# Editing a nanobody against a Nitrososphaeria pyridoxamine 5'-phosphate oxidase

Target oxidase sequence: MLDEKILSILSRKNFASIATIMPNGYPHVTHVWIDYDQEHNILINTAIGRLKERNTRTNKQVAISIVDSKNPYETVSIMGVIIGKITKGAQDHFDKLAKKYLNLDKYPIINSNEQRVILKIKPEKIFYNLIPLEAKESV

Starting nanobody (VHH) sequence: QLQLVESGGGLVQAGGSMRLSCAASRNIINYLMGWHRQAPGKQRELVAKIIYDYAEYADSVKGRFTISRDNTKNTVYLQMNSLKVEDTAVYYCAAEHINGPAEYWGQGTQVTVSS

Computed backbone of the complex, before any changes:
Amino acid sequence: MLDEKILSILSRKNFASIATIMPNGYPHVTHVWIDYDQEHNILINTAIGRLKERNTRTNKQVAISIVDSKNPYETVSIMGVIIGKITKGAQDHFDKLAKKYLNLDKYPIINSNEQRVILKIKPEKIFYNLIPLEAKESV
Amino acid sequence: QLQLVESGGGLVQAGGSMRLSCAASRNIINYLMGWHRQAPGKQRELVAKIIYDYAEYADSVKGRFTISRDNTKNTVYLQMNSLKVEDTAVYYCAAEHINGPAEYWGQGTQVTVSS
């Protein structure tokens, strides 16, 4: 179960970085839109065949990092495991995220051969840090 | 840093047409591009926005304005037809990256529609 402060930073318009492991062992990091479900799993929407999707076929361990857009000293790091890849409803989920991040009613289908997929990630370890901006005030 | 420069504004009679251009200093393919306008004494309002080939419009301009983009020229256009006096405003080009918080604005171009 995610703590309320973790849910808050995930719910705000914040971009996440996701790290996946390539076959050669190098981490691959990209910026993504982020969501979570009622069971407090992390949801990342991508497309089948994208490198982050391919990397997670063989190594299901991932890392996620968020820095709050308004306070760079509010951060969360998540070590997690891919527990599912969901295609049914993935376009609707992508449209939901496009409304949050871009205020668009729908996200366009650019390539008719591209299929959206939700990466479902169980958080295993979570590190939350906060230094309030007013902490720089002297007394 | 992404720089945006609007052009194509000026004076036009009601019922006329005008095309605005927004030249970007670099590739815009992963940006939500938009036109906003601000009439004197009014708040800035969204006119149109486009990502790839998908566009959305404010109700006040639907059927009269068309937003388009040419990614090979890093340019966004606003074709304005059937212009009305209430379309008089400074028009601003805006860009928002789809994978980050960055937002960029041009300096604006004046459009004046005379009756």

The target site combined a helix and loop running from Tyr101 to Ile110, strand residues His31 to Trp33, and loop residues Lys13, Phe15 and Ser69. The nanobody's CDR1 and CDR2 faced the helix and loop, while CDR3 reached Lys13, Phe15, the strand and Leu102. Numbering is sequential along each chain, not an antibody scheme.

All structures and binding changes here were computed, not measured. Each round was compared with the parent, meaning the best design up to then.

## Round 1: Asn99Ile

The predicted consequence of Asn99Ile for complex formation was a loss. Asn99 in CDR3 had only grazed the target's Phe15, His31 and Trp33, and the variant could not be placed reliably. Such light contacts do not explain the drop, though a side chain branched next to the backbone may have suited the loop poorly.

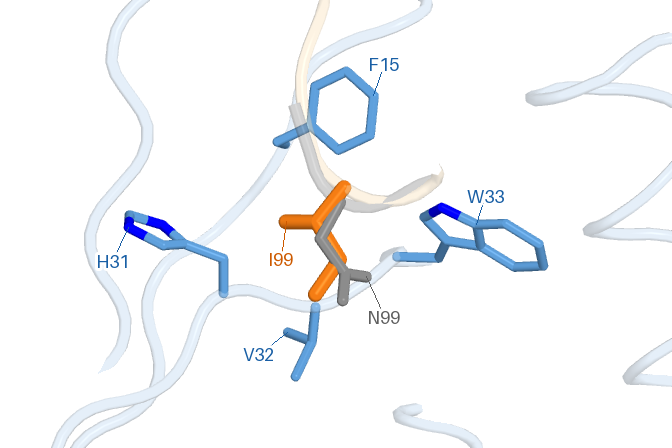
Asn99Ile overlaid on the parent's pose, with the old side chain gray, the new one orange, and target Phe15, His31, Val32 and Trp33 blue. Dashes in these pictures mark polar contacts in a single prediction; the text counts only contacts that most of the models share.

## Round 2: Lys49His

In terms of predicted binding, Lys49His was a step backward. Lys49 in CDR2 had hydrogen-bonded to the backbone of target Asn103 and rested against Leu104. The variant gave no dependable binding geometry, possibly because histidine was too short to reach that backbone.

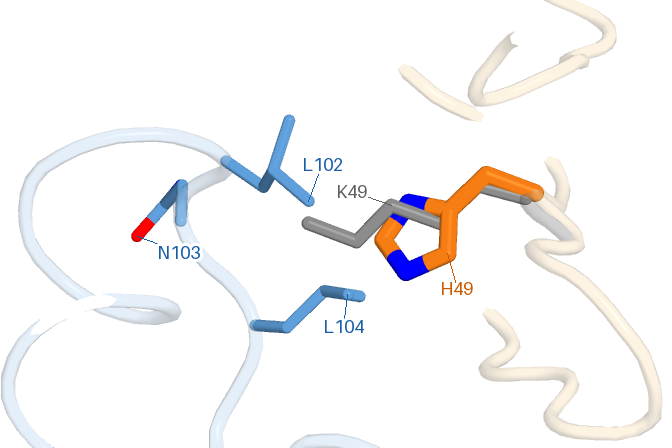
Lys49His overlaid on the parent's pose, with target Leu102, Asn103 and Leu104.

## Round 3: Tyr54Lys

The call for Tyr54Lys was that modelled binding went down. Tyr54 in CDR2 had lain against target Lys106 and Pro108, whereas the variant's placement was uncertain. Giving up a flat ring and bringing a positive charge near Lys106 could both have contributed.

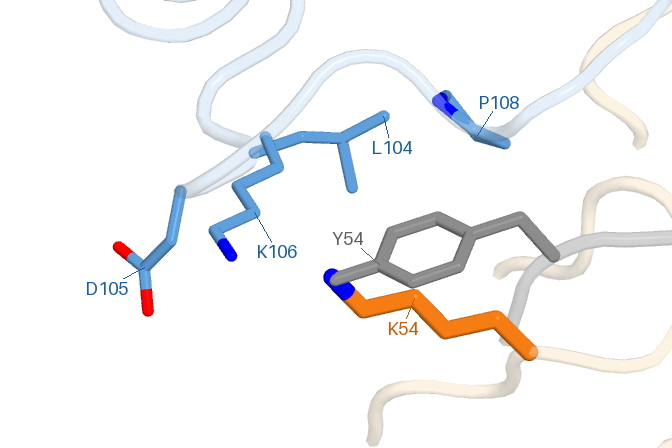
Tyr54Lys with target Leu104, Asp105, Lys106 and Pro108.

## Round 4: Tyr52Phe

Tyr52Phe seemed to hurt predicted binding. Tyr52 in CDR2 had contacted target Ile110, and without its hydroxyl no convincing complex emerged. Phenylalanine should be able to make the same nonpolar contact, so the result suggests that a polar group on the ring mattered.

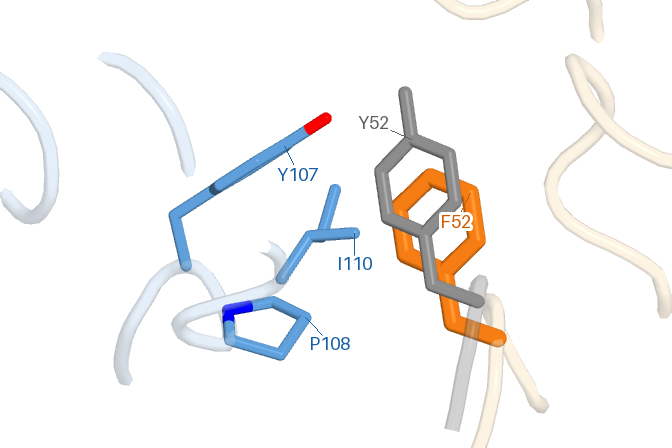
Tyr52Phe with target Tyr107, Pro108 and Ile110.

## Round 5: Gly100Leu

Computationally, the nanobody carrying Gly100Leu bound more favorably than the parent. Gly100 in CDR3 had only brushed target Phe15, while leucine settled against target His31. The added side chain probably covered unused surface and may also have made the loop less floppy. The edit was carried forward.

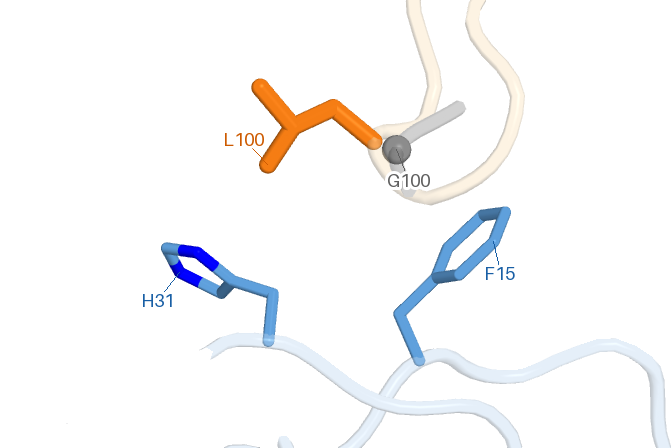
Gly100Leu with target Phe15 and His31.

## Round 6: Tyr54Ile + Ile98Tyr

For Tyr54Ile + Ile98Tyr, the predicted effect on complex formation was a large loss. In the parent, Tyr54 met target Lys106 and Pro108, while Ile98 in CDR3 touched target Leu102 and hydrogen-bonded through its backbone to Trp33. The variant had no trustworthy placement, and the blame cannot be divided between the edits.

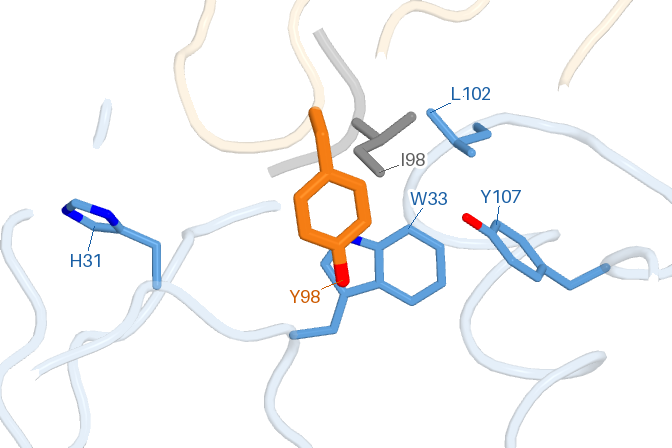
Ile98Tyr overlaid on the parent's pose, with target His31, Trp33, Leu102 and Tyr107.

## Round 7: Leu100Phe

For expected binding, Leu100Phe was a long step backward. Leucine had fitted against target His31, but with phenylalanine the nanobody could not be positioned with confidence. A larger, rigid ring may have been more than that space could take.

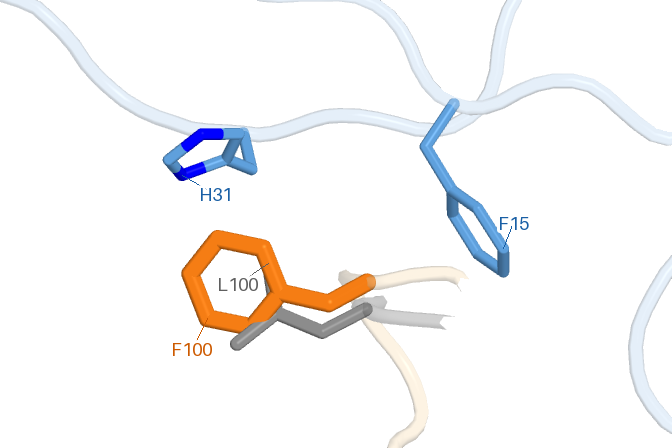
Leu100Phe with target Phe15 and His31.

## Round 8: Asn99Tyr

The verdict on Asn99Tyr was that predicted binding stayed about flat. In the Leu100 parent, Asn99 contacted target Phe15 and hydrogen-bonded to the His31 backbone. Tyrosine merely skimmed target Phe15, His31, Trp33 and Tyr107. However, binder Ile98 gained packing against target Trp33, and binder Pro101 against target Ser69, which may have compensated. The parent was retained.

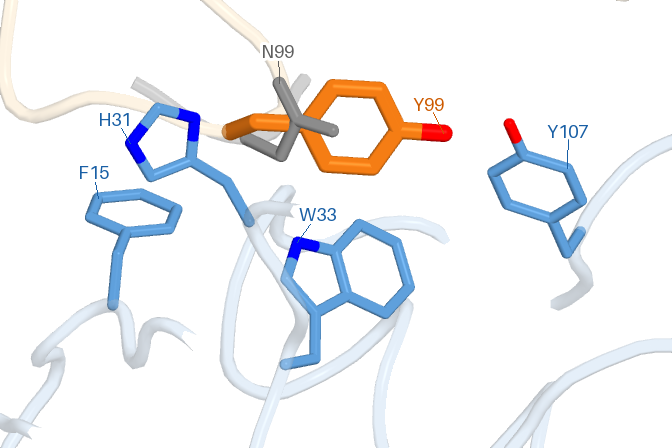
Asn99Tyr with target Phe15, His31, Trp33 and Tyr107.

## Round 9: Leu100Thr

Leu100Thr appeared to make little difference to modelled binding. Threonine sat against target His31, as leucine had. Taken with glycine and phenylalanine, this suggests that moderate size mattered more here than strong hydrophobicity. Leu100 stayed.

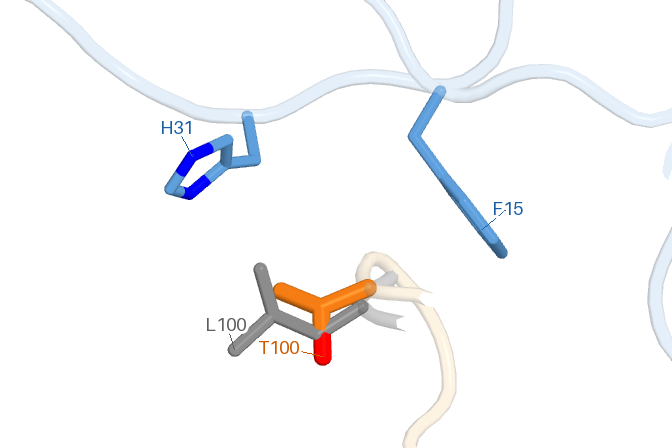
Leu100Thr with target Phe15 and His31.

## Round 10: Leu32Ile

As computed, the Leu32Ile variant bound far less favorably than the parent. Leu32 in CDR1 had nestled against target Leu102 and Leu104, and its isomer yielded no reliable complex. Since size and hydrophobicity hardly changed, the likely cause was shape, with the branch moved closer to the backbone.

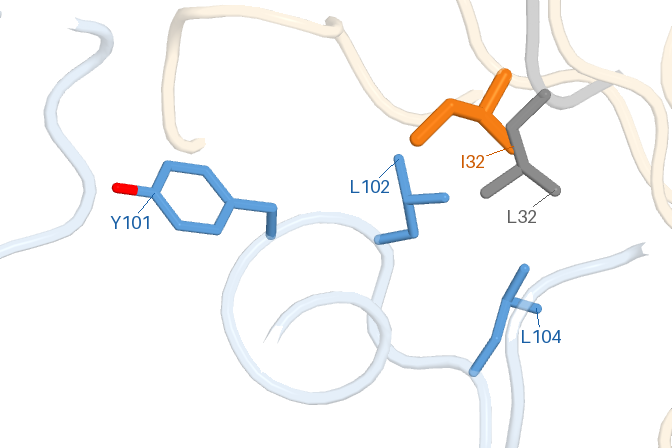
Leu32Ile with target Tyr101, Leu102 and Leu104.

## Round 11: Pro101Arg

The predicted result of Pro101Arg was a large loss in complex formation. Pro101 in CDR3 had rested against target Phe15, and the variant's position was unresolved. Proline pairs well with aromatic rings and restrains the backbone, so a long, charged replacement may have cost both fit and loop shape.

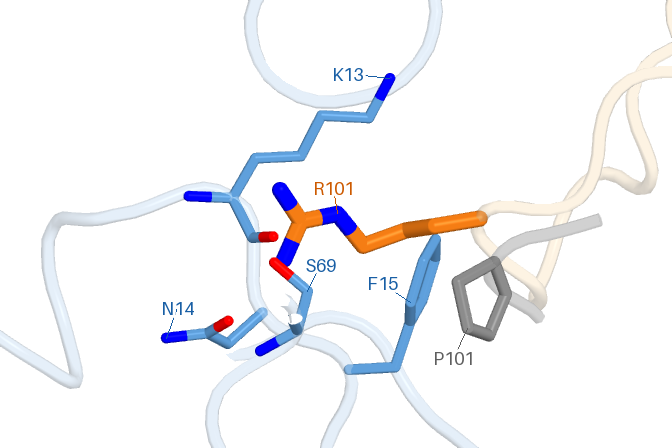
Pro101Arg overlaid on the parent's pose, with target Lys13, Asn14, Phe15 and Ser69.

## Round 12: Pro101Gln

In terms of modelled binding, Pro101Gln was a major step back. The proline contact with target Phe15 again gave way to an uncertain complex. Glutamine is neutral, so the shared problem with arginine was probably the removal of proline rather than charge.

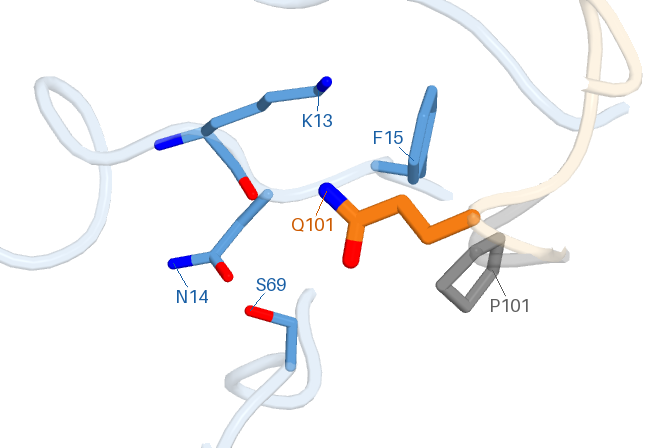
Pro101Gln overlaid on the parent's pose, with target Lys13, Asn14, Phe15 and Ser69.

## Round 13: Tyr54Asp + Ile98Thr

The call for Tyr54Asp + Ile98Thr was that predicted binding fell sharply. Smaller, more polar side chains replaced the ring beside target Lys106 and Pro108 and the isoleucine beside target Leu102, and no credible arrangement resulted. Lost nonpolar surface is a plausible reason, although neither edit was tested alone.

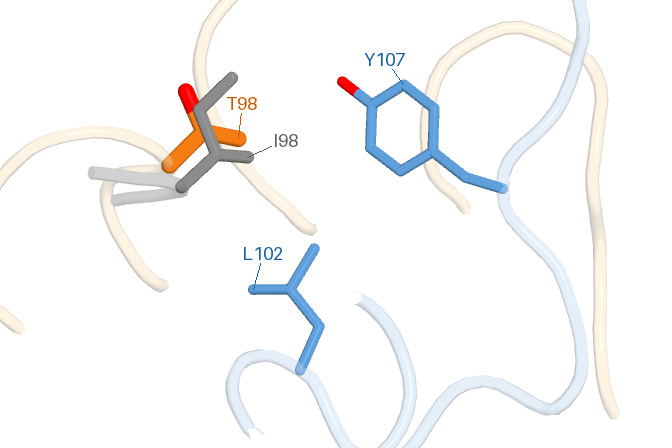
Ile98Thr overlaid on the parent's pose, with target Leu102 and Tyr107.

## Round 14: Tyr52His

Tyr52His seemed to help predicted binding. In this parent, Tyr52 hydrogen-bonded to target Tyr107 and lay against Tyr107, Pro108 and Ile110. Histidine did the same, so the contacts do not explain the gain. It did keep a polar group on an aromatic ring, which phenylalanine had lacked. His52 joined Leu100 in the parent.

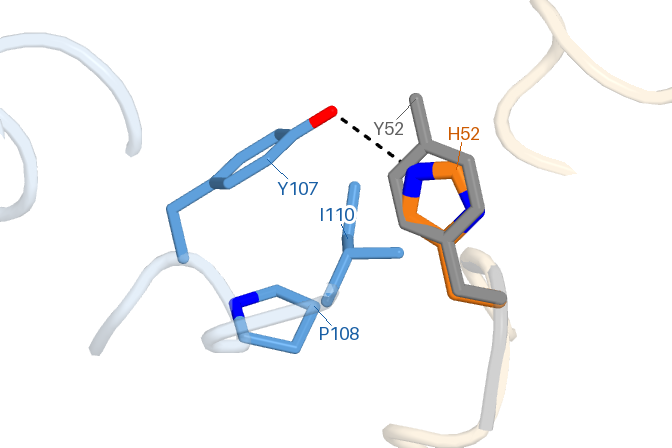
Tyr52His with target Tyr107, Pro108 and Ile110.

## Round 15: Ile51Leu + Asn99Leu

Computationally, the nanobody with Ile51Leu + Asn99Leu bound more favorably than the parent. Leu51 in CDR2 kept isoleucine's contacts with target Tyr107 and Pro108 and also reached Leu104. Leu99 lay against target His31 and Val32, giving up asparagine's Phe15 contact and its hydrogen bond to the His31 backbone. Binder His52 also lost its hydrogen bond to target Tyr107.

Better nonpolar fit may have outweighed the lost bonds, but neither edit can be credited separately. Both were carried forward.

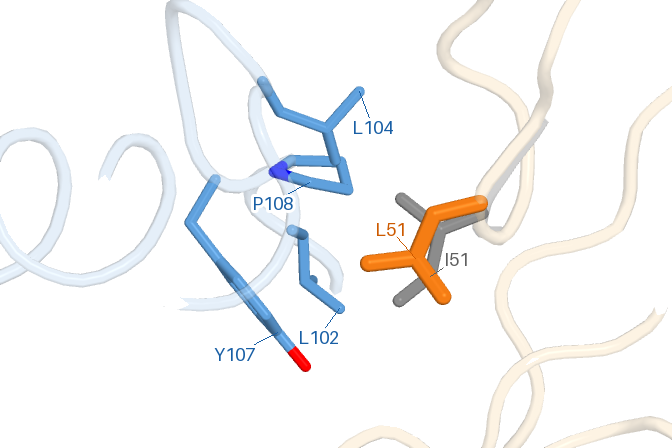
Ile51Leu with target Leu102, Leu104, Tyr107 and Pro108.

## Round 16: Ile98Arg

The predicted consequence of Ile98Arg for complex formation was a loss. Arginine preserved the bond from its own backbone to target Trp33 and the contact with Leu102, so the contacts leave the drop unexplained. A charge may have been costly in those nonpolar surroundings. Ile98 stayed.

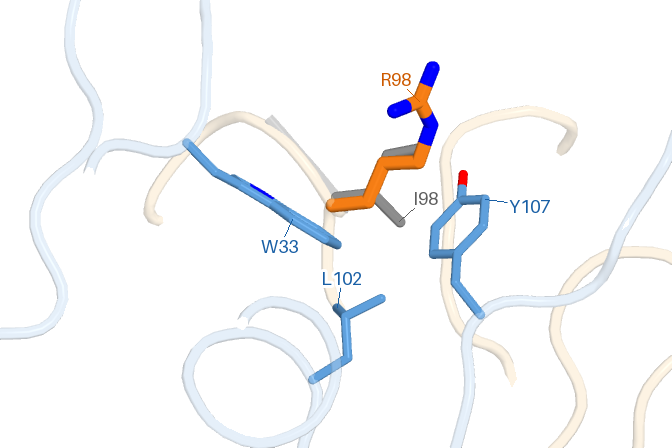
Ile98Arg with target Trp33, Leu102 and Tyr107.

## The resulting design

The best design came from round 15 and carried Ile51Leu + Tyr52His + Asn99Leu + Gly100Leu. Its predicted binding ranked far above the start, and its interface was modelled with confidence.

Final sequence: QLQLVESGGGLVQAGGSMRLSCAASRNIINYLMGWHRQAPGKQRELVAKILHDYAEYADSVKGRFTISRDNTKNTVYLQMNSLKVEDTAVYYCAAEHILLPAEYWGQGTQVTVSS

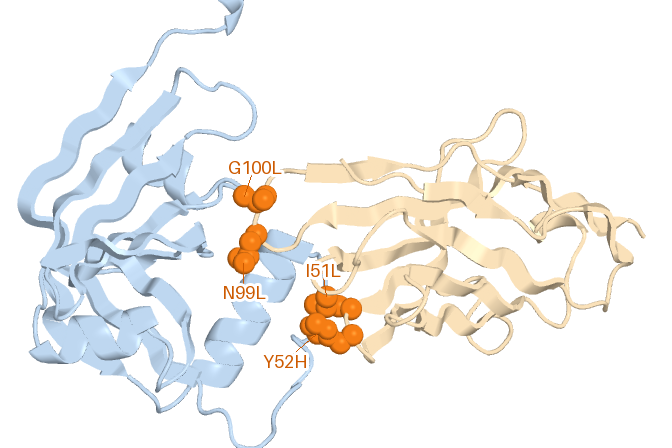
The whole final complex, with the target pale blue, the nanobody pale orange and side chains that differ from the start as orange spheres.

## What this target wants from a binder

Along the target's Leu102 to Ile110 stretch, the predictions favored closely fitted, mostly nonpolar side chains. On the binder, that meant Leu32 against target Leu102 and Leu104, an aliphatic residue at 51, a polar ring at 52 (histidine did best), and tyrosine at 54. Binder Lys49 and Glu56 bonded to the target backbone at Asn103 and Asp105, the latter despite a nearby like charge. Binder Glu96 formed a salt bridge with target Lys13, but neither glutamate was varied.

In CDR3, the predictions favored Ile98 with its backbone bonded to target Trp33, a medium-sized residue at 100 against target His31, and Pro101 against target Phe15. Position 99 accepted tyrosine and, as part of a pair, leucine.

They argued against isoleucine at binder position 32, histidine at 49, phenylalanine at 52 or 100, positive charge at 54 or 98, and replacing Pro101. Isoleucine at 99 also fared poorly, though it was tried only in the starting design.